# Binder edits against a TfoX-like protein from Edaphobacter

This site on the Edaphobacter TfoX-like protein posed a mixed chemical problem: aromatic and methionine side chains lay among lysines, arginines and glycine-rich loops. A binder had to cover the greasy patches while accommodating positive charge and exposed backbone. All structures and outcomes here were computed, not measured.

Target sequence: MSDPELVATISRLLSSLDGMSEKKSGTHASFLAGGKVFAFTRGGGSKGVALKLPRERIEYLTQRDDVAMLTMGKRTMKEWILLEPREPAEYRKDLPLFREAMAYAFADAGISKKKKR

Starting minibinder, 90 residues: QIRKILEFLLTKIFEDVDDDDDRLFALFIFYDIFDDLKETARAAGAGDAVAELEELRDILDKFLPQFEEDDDEDEERRRRRLRRRRRRRR

A model of the two together, with the target as the first chain:
Amino acid sequence: MSDPELVATISRLLSSLDGMSEKKSGTHASFLAGGKVFAFTRGGGSKGVALKLPRERIEYLTQRDDVAMLTMGKRTMKEWILLEPREPAEYRKDLPLFREAMAYAFADAGISKKKKR
Amino acid sequence: QIRKILEFLLTKIFEDVDDDDDRLFALFIFYDIFDDLKETARAAGAGDAVAELEELRDILDKFLPQFEEDDDEDEERRRRRLRRRRRRRR
């Protein structure tokens, strides 16, 4: 499985989500809601898909064998999980999680985009 | 040295990027690039290159601190302050 194939598959999977935008680099993509990244594809030896979710959800989700906390170098990211590598088509079963991450990002964007004084 | 040059270039790039999410995405891409280069070197049997790439990849760790929370209480307090009010002078 190649990085461009993963990007294309995830991009297609999420293309129907209203209000989603994406940034692509050919080997990677990030997916945004309200200007906030909620998902991105991993490449190289760490192929997989990262999702931004609240800590409470992460504590539950990381009990799955195919979900881990996202690590970058020696650090664990407290609001990110990694959907472990799989055939790109198999990420469809976790579409509800992509929707959760997107909703979380929209809520965060609403807070950041404040007009109230 | 190459390591110092890379560190300088990364510092300059991250000074120009304002959005924390964009910085994080750029860091993820760099980690993946170095991991891919390392796997390519390993497949070619170039063990010295693998070790060097791991050292260069570790330079990226210097740019992660803004995304790591050290203490739940401190993070929660900082998060609450950002949510409750905009900047004020008092």

Every edit was made in the binder, on the parent sequence, meaning the best design up to that point.

## F28S + D58E

Phe28 (helix 2) and Asp58 (helix 3) had no assignable partners, since the starting design lacked a reliable pose. Predicted affinity increased greatly, and this mutant became the parent sequence. Ser28 nestled against target Phe40, Arg42 and Met72, while Glu58 only grazed target Lys74. The smaller residue may have let helix 2 settle, though neither edit was tested alone.

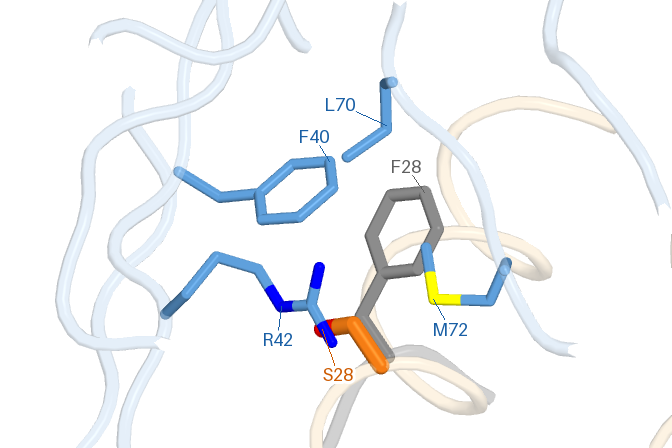
F28S near target Phe40, Arg42 and Met72, with old side chains gray, new ones orange and target residues blue. In every panel, a dashed line is a polar contact in that particular model; the discussion ignores those that don't recur across predictions.

## D22E + I29L + F67Y + R78Y

Asp22 had brushed target Val37, Ile29 and Phe67 had rested on target His28 and Lys78 respectively, and Arg78 had no steady partner. The edits were predicted to be tolerated, without gain, and were not kept. Leu29 preserved its contact and Tyr67 moved onto target Met77, consistent with mostly conservative substitutions.

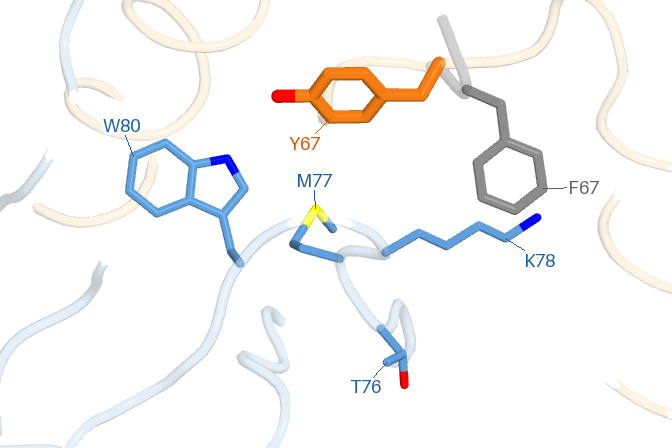
F67Y beside target Met77 and Lys78.

## Y31F + D32S + R57L + D61N

Tyr31 had covered target Met72 and Gly73. Asp32 had formed a salt bridge with target Arg42 and hydrogen bonds to His28 and the Gly43 backbone; Arg57 and Asp61 were peripheral. This mutant was a far poorer predicted binder, with no dependable pose. Removing Asp32's polar network was a plausible contributor.

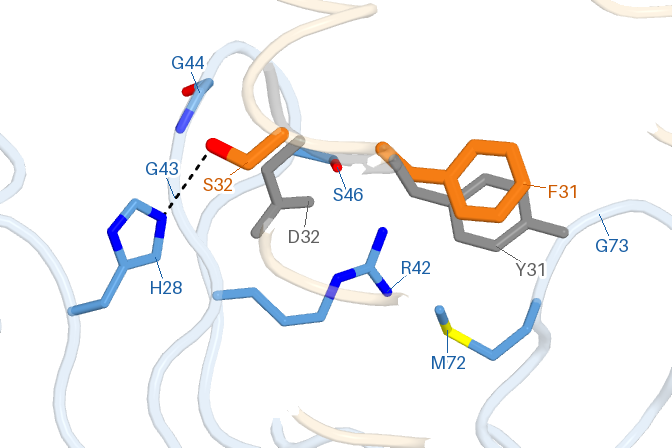
D32S and Y31F near target His28, Arg42 and Met72.

## D32Y + L64F

Asp32 had held that same network, and Leu64 had leaned on target Met72 and Arg75. The pair was predicted to be severely damaging, and no convincing pose emerged. Tyrosine lacked the charge for a salt bridge, and either ring might have crowded the interface.

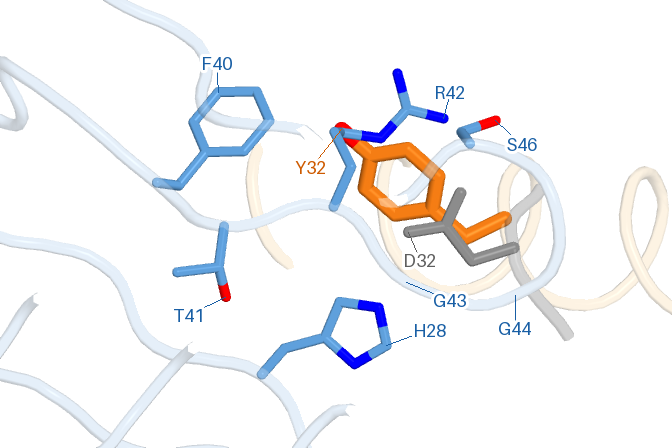
D32Y overlaid on the parent's pose, near target His28, Arg42 and Gly43.

## F25Y + D32E + E68D + E69I

Phe25 had lain across target Ser25, His28, Ala29, Ser30 and Phe40, and Asp32 had paired with target Arg42. Glu68 and Glu69 had no lasting contacts. Predicted affinity decreased. The pose shifted, Tyr25 hydrogen-bonded to the target Ala29 backbone, and Asp68 paired with target Lys78. Glu32 reached target Gly44 but lost Arg42, suggesting that length mattered as well as charge.

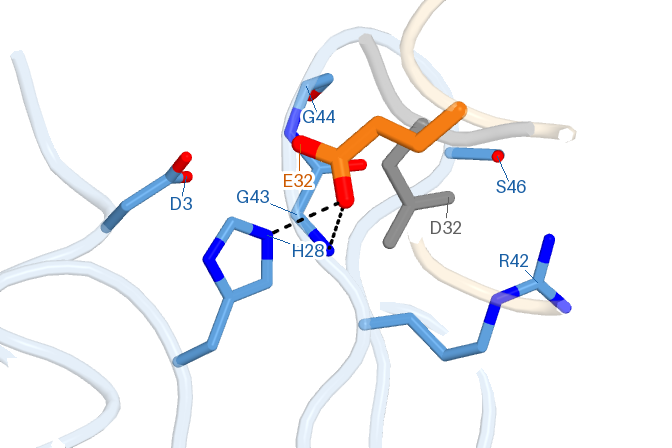
D32E among target His28, Arg42, Gly43 and Gly44.

## D21G + D22M + P65A + E68D

Asp21 had bonded to target Lys52 and Trp80, Asp22 had skimmed target Val37, and Pro65's backbone had hydrogen-bonded to target Arg75. Glu68 was unengaged. The combination was predicted to be advantageous and became the parent sequence. Gly21 and Ala65 gave up those bonds, but Met22 packed against target Lys23, Leu32 and Val37, and Asp68 formed a salt bridge with Arg75. The added nonpolar packing may have outweighed the losses.

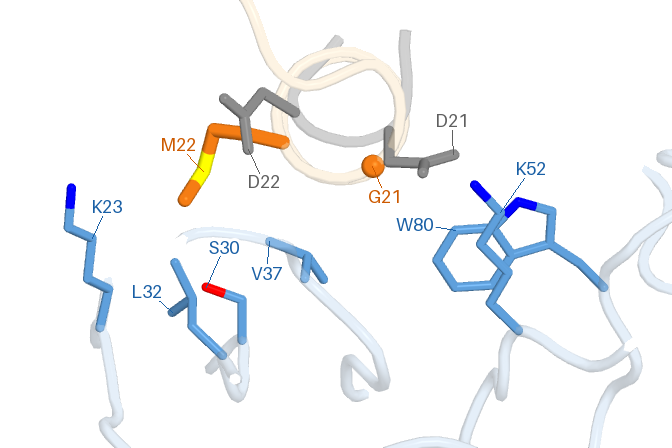
D21G and D22M near target Lys23, Leu32, Val37, Lys52 and Trp80.

## D18R + S28W + Y31F + D36E

Ser28 had sat against target Phe40, Arg42 and Met72, Tyr31 against Met72 and Gly73. Asp36 had hydrogen-bonded to the target Gly45 backbone, while Asp18 was free. Predicted affinity decreased sharply. Phe31 kept its partners and Glu36 lost its bond. Trp28 spread onto target His28 and Gly43, and binder Asp32 lost Arg42 and Gly43, perhaps displaced by the large ring.

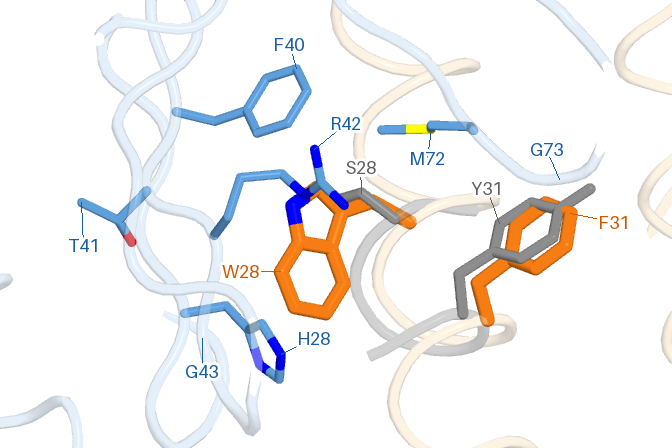
S28W and Y31F near target Phe40, Arg42 and Met72.

## D36E + D68N

Asp36 had bonded to target Gly45 and Asp68 to target Arg75. Predicted affinity was essentially unchanged, and the parent sequence stayed. Glu36 lay near the like-charged target Asp3, and Asn68 made only glancing contacts. Both original bonds therefore appeared dispensable.

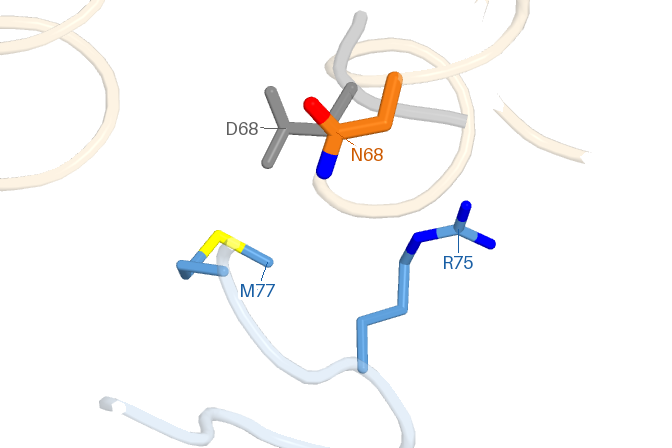
D68N beside target Arg75 and Met77.

## D18Y + Y31R + A65H + E69F

Tyr31 had packed on target Met72 and Gly73, Ala65 had grazed target Arg75, and Asp18 and Glu69 had no steady partners. The result was a much poorer predicted binder. Arg31 scarcely reached the old partners, and the new rings added little contact. Trading an aromatic face for positive charge probably suited this basic site badly.

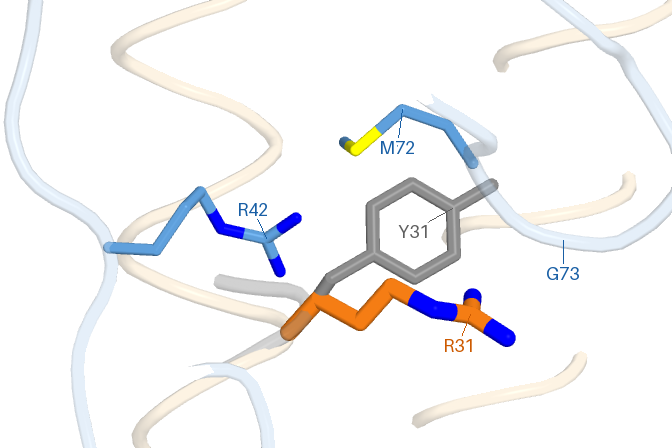
Y31R near target Arg42, Met72 and Gly73.

## D32S + F34Y

Asp32 had linked target His28, Arg42 and Gly43, whereas Phe34 made no stable target contact. These edits were predicted to be damaging. Tyr34 remained unengaged, and Ser32 lost the salt bridge and both hydrogen bonds. That loss was the likelier cause, although binder Ser28 gained a hydrogen bond to Arg42.

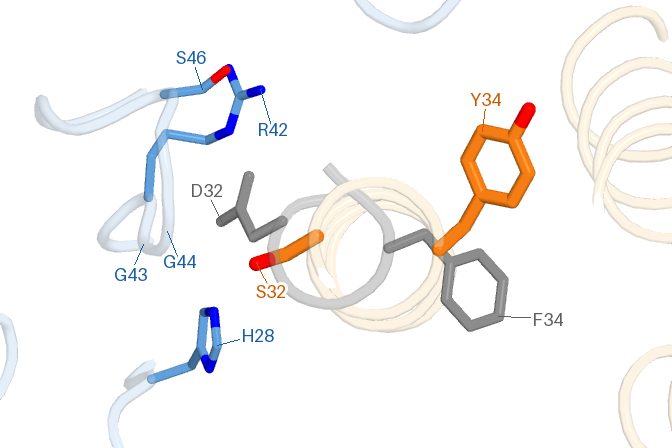
D32S and F34Y, with target His28, Arg42 and Gly43.

## D19N + F25M + Y31H + E69L

Loop residue Asp19 had touched target Lys36 and bonded to the Val37 backbone. Phe25 had covered the target strands around Phe40, Tyr31 had covered target Met72 and Gly73, and Glu69 was free. Predicted affinity decreased markedly. Asn19 and His31 found backbone bonds to target Gly35 and Gly73 respectively, but Met25 retained only Ser30 and Phe40. Reduced aromatic coverage may have been costly.

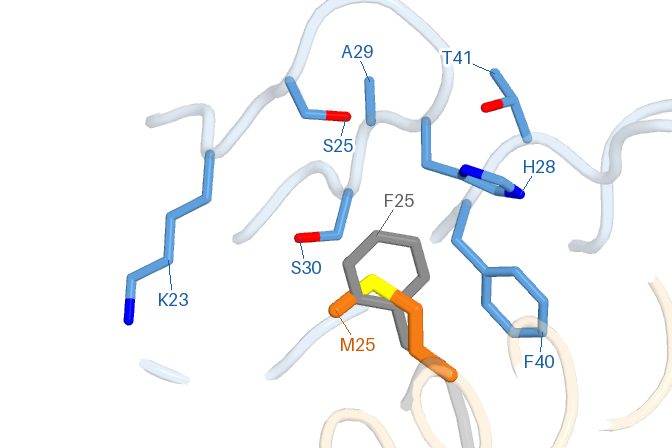
F25M near target His28, Ser30 and Phe40.

## D19E + D61R + L64K + E69D

Asp19 had engaged target Lys36 and Val37, and Leu64 had packed on target Met72, Arg75 and Met77. Asp61 had brushed target Gly73; Glu69 had no partner. The set was predicted to be highly damaging. Glu19 kept its contacts, Arg61 had none, and Asp69 paired with target Lys78. Lys64 placed positive charge between methionines and beside Arg75, a likely penalty.

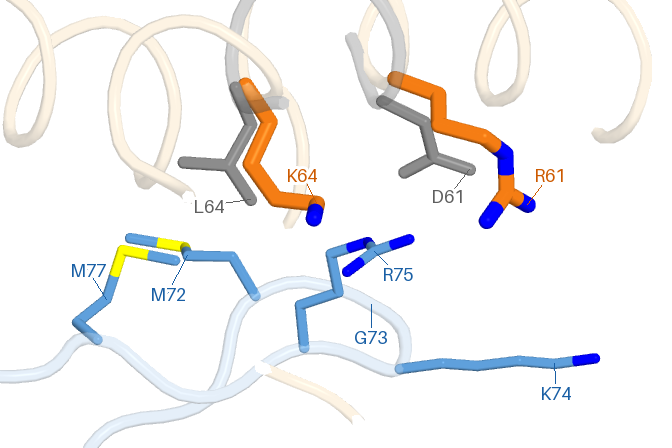
L64K and D61R near target Met72, Arg75 and Met77.

## I29W + L64F

Ile29 had rested on target His28, and Leu64 on target Met72, Arg75 and Met77. This mutant was a poorer predicted binder. Both rings kept those partners, and Trp29 added a hydrogen bond to the target Ser25 backbone, so the contacts did not explain the decline.

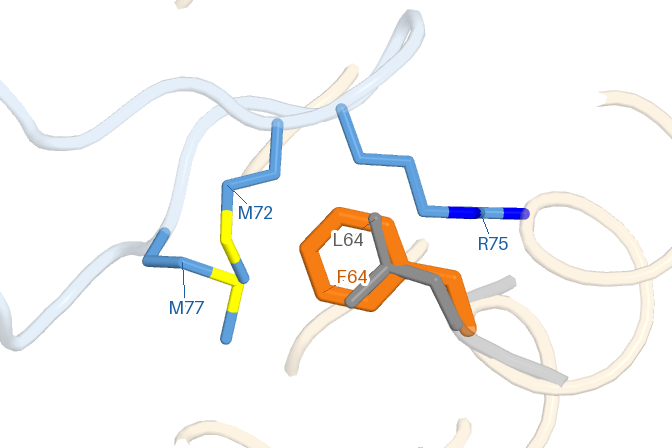
L64F against target Met72, Arg75 and Met77.

## F25Y + D32E + D61E + L64Y

Phe25 had covered the target strands, Asp32 had paired with target Arg42, Asp61 had skimmed target Gly73, and Leu64 had met target Met72, Arg75 and Met77. Predicted affinity decreased steeply. Tyr25 again bonded to target Ala29, and Tyr64 kept its partners. Glu32 again missed Arg42 and now approached target Asp3, plausibly exchanging attraction for repulsion.

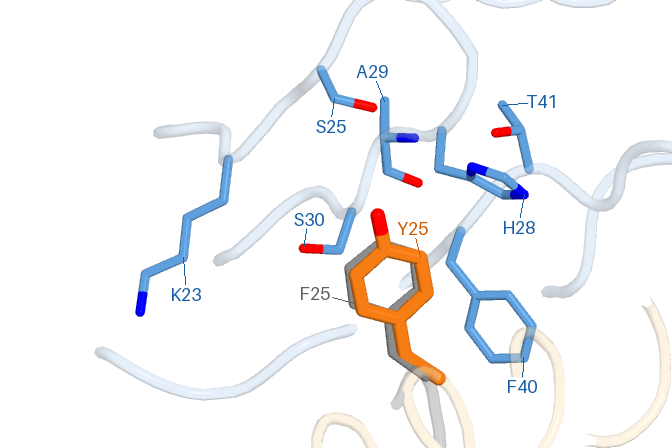
F25Y near target Ala29, Ser30 and Phe40.

## D19L + D32Y + D36S + D61Y

Asp19, Asp32 and Asp36 had bonded to the target backbone at Val37, Gly43 and Gly45 respectively, while Asp61 was marginal. Replacing them was predicted to be very damaging and left no credible pose. Stripping four acids, including Arg42's partner, probably undermined charge complementarity.

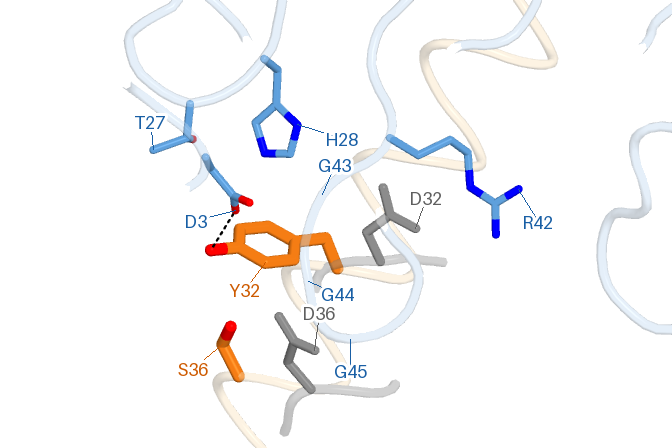
D32Y and D36S near target His28, Arg42 and Gly45.

## D19W + I29Q

Asp19 had engaged target Lys36 and Val37, and Ile29 had touched target His28. A far poorer predicted binder resulted. Gln29 kept His28 and hydrogen-bonded to target Ser25, but Trp19 found no steady partner, and binder Asp68 lost its salt bridge. Detachment at position 19 may have contributed.

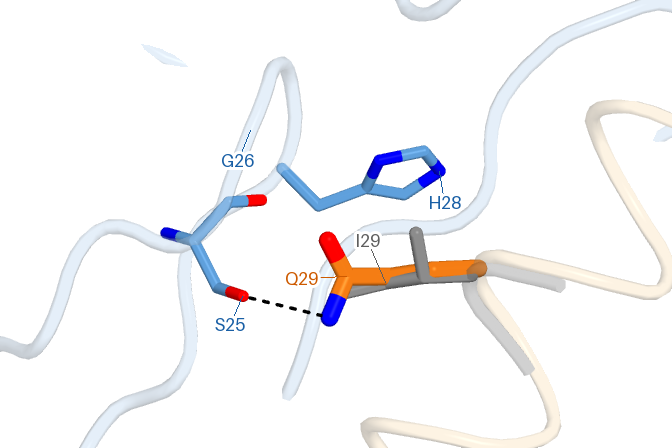
I29Q beside target Ser25 and His28.

## M22F + F25H + A65F + R79K

Met22 had packed on target Lys23, Leu32 and Val37, and Phe25 on the strands around target Phe40. Ala65 had brushed target Arg75; Arg79 was uninvolved. Predicted affinity decreased. Phe65 packed on Arg75, but Phe22 merely grazed Val37, His25 lost target Ser25, and binder Asp32 lost its bond to target His28. A rigid ring at 22 and a more polar one at 25 may have fitted less well.

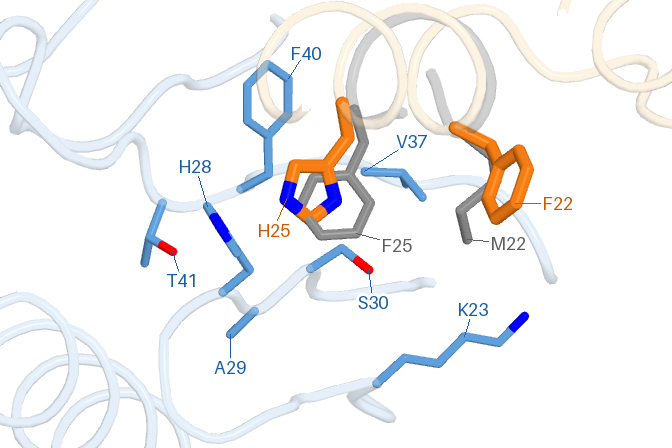
F25H and M22F near target Lys23, Val37 and Phe40.

## F28S + D58E + D21G + D22M + P65A + E68D

The best design carried these edits and was a far better predicted binder than the start, with a confidently modelled interface.

Final sequence: QIRKILEFLLTKIFEDVDDDGMRLFALSIFYDIFDDLKETARAAGAGDAVAELEELREILDKFLAQFDEDDDEDEERRRRRLRRRRRRRR

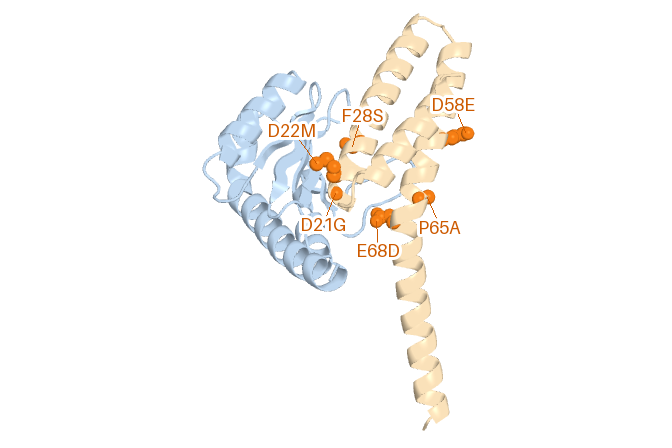
The final complex, with the target pale blue, the binder pale orange and side chains differing from the start as orange spheres.

## What the predictions favored

Binder helix 2 carried most of the interface. The predictions favored flexible, nonpolar Met22 against target Leu32 and Val37, Phe25 across the strands, small Ser28 beside target Phe40 and Arg42, and Tyr31 over target Met72 and Gly73. Short, acidic Asp32 linked target His28, Arg42 and Gly43; every mutant replacing it fared worse, even with glutamate. Leu24, never edited, packed on target Phe40, Met72, Met77 and Trp80.

Around this core, the predictions favored Asp19 by target Lys36 and Val37, isoleucine or leucine at 29, and aliphatic Leu64 against the target's methionines. Positions 36 and 68 appeared more forgiving. The changes to avoid were large rings at 28 or 64, positive charge at 31 or 64, and loss of the acid at 19 or 32. Because edits always came in groups, these individual preferences remained inferences.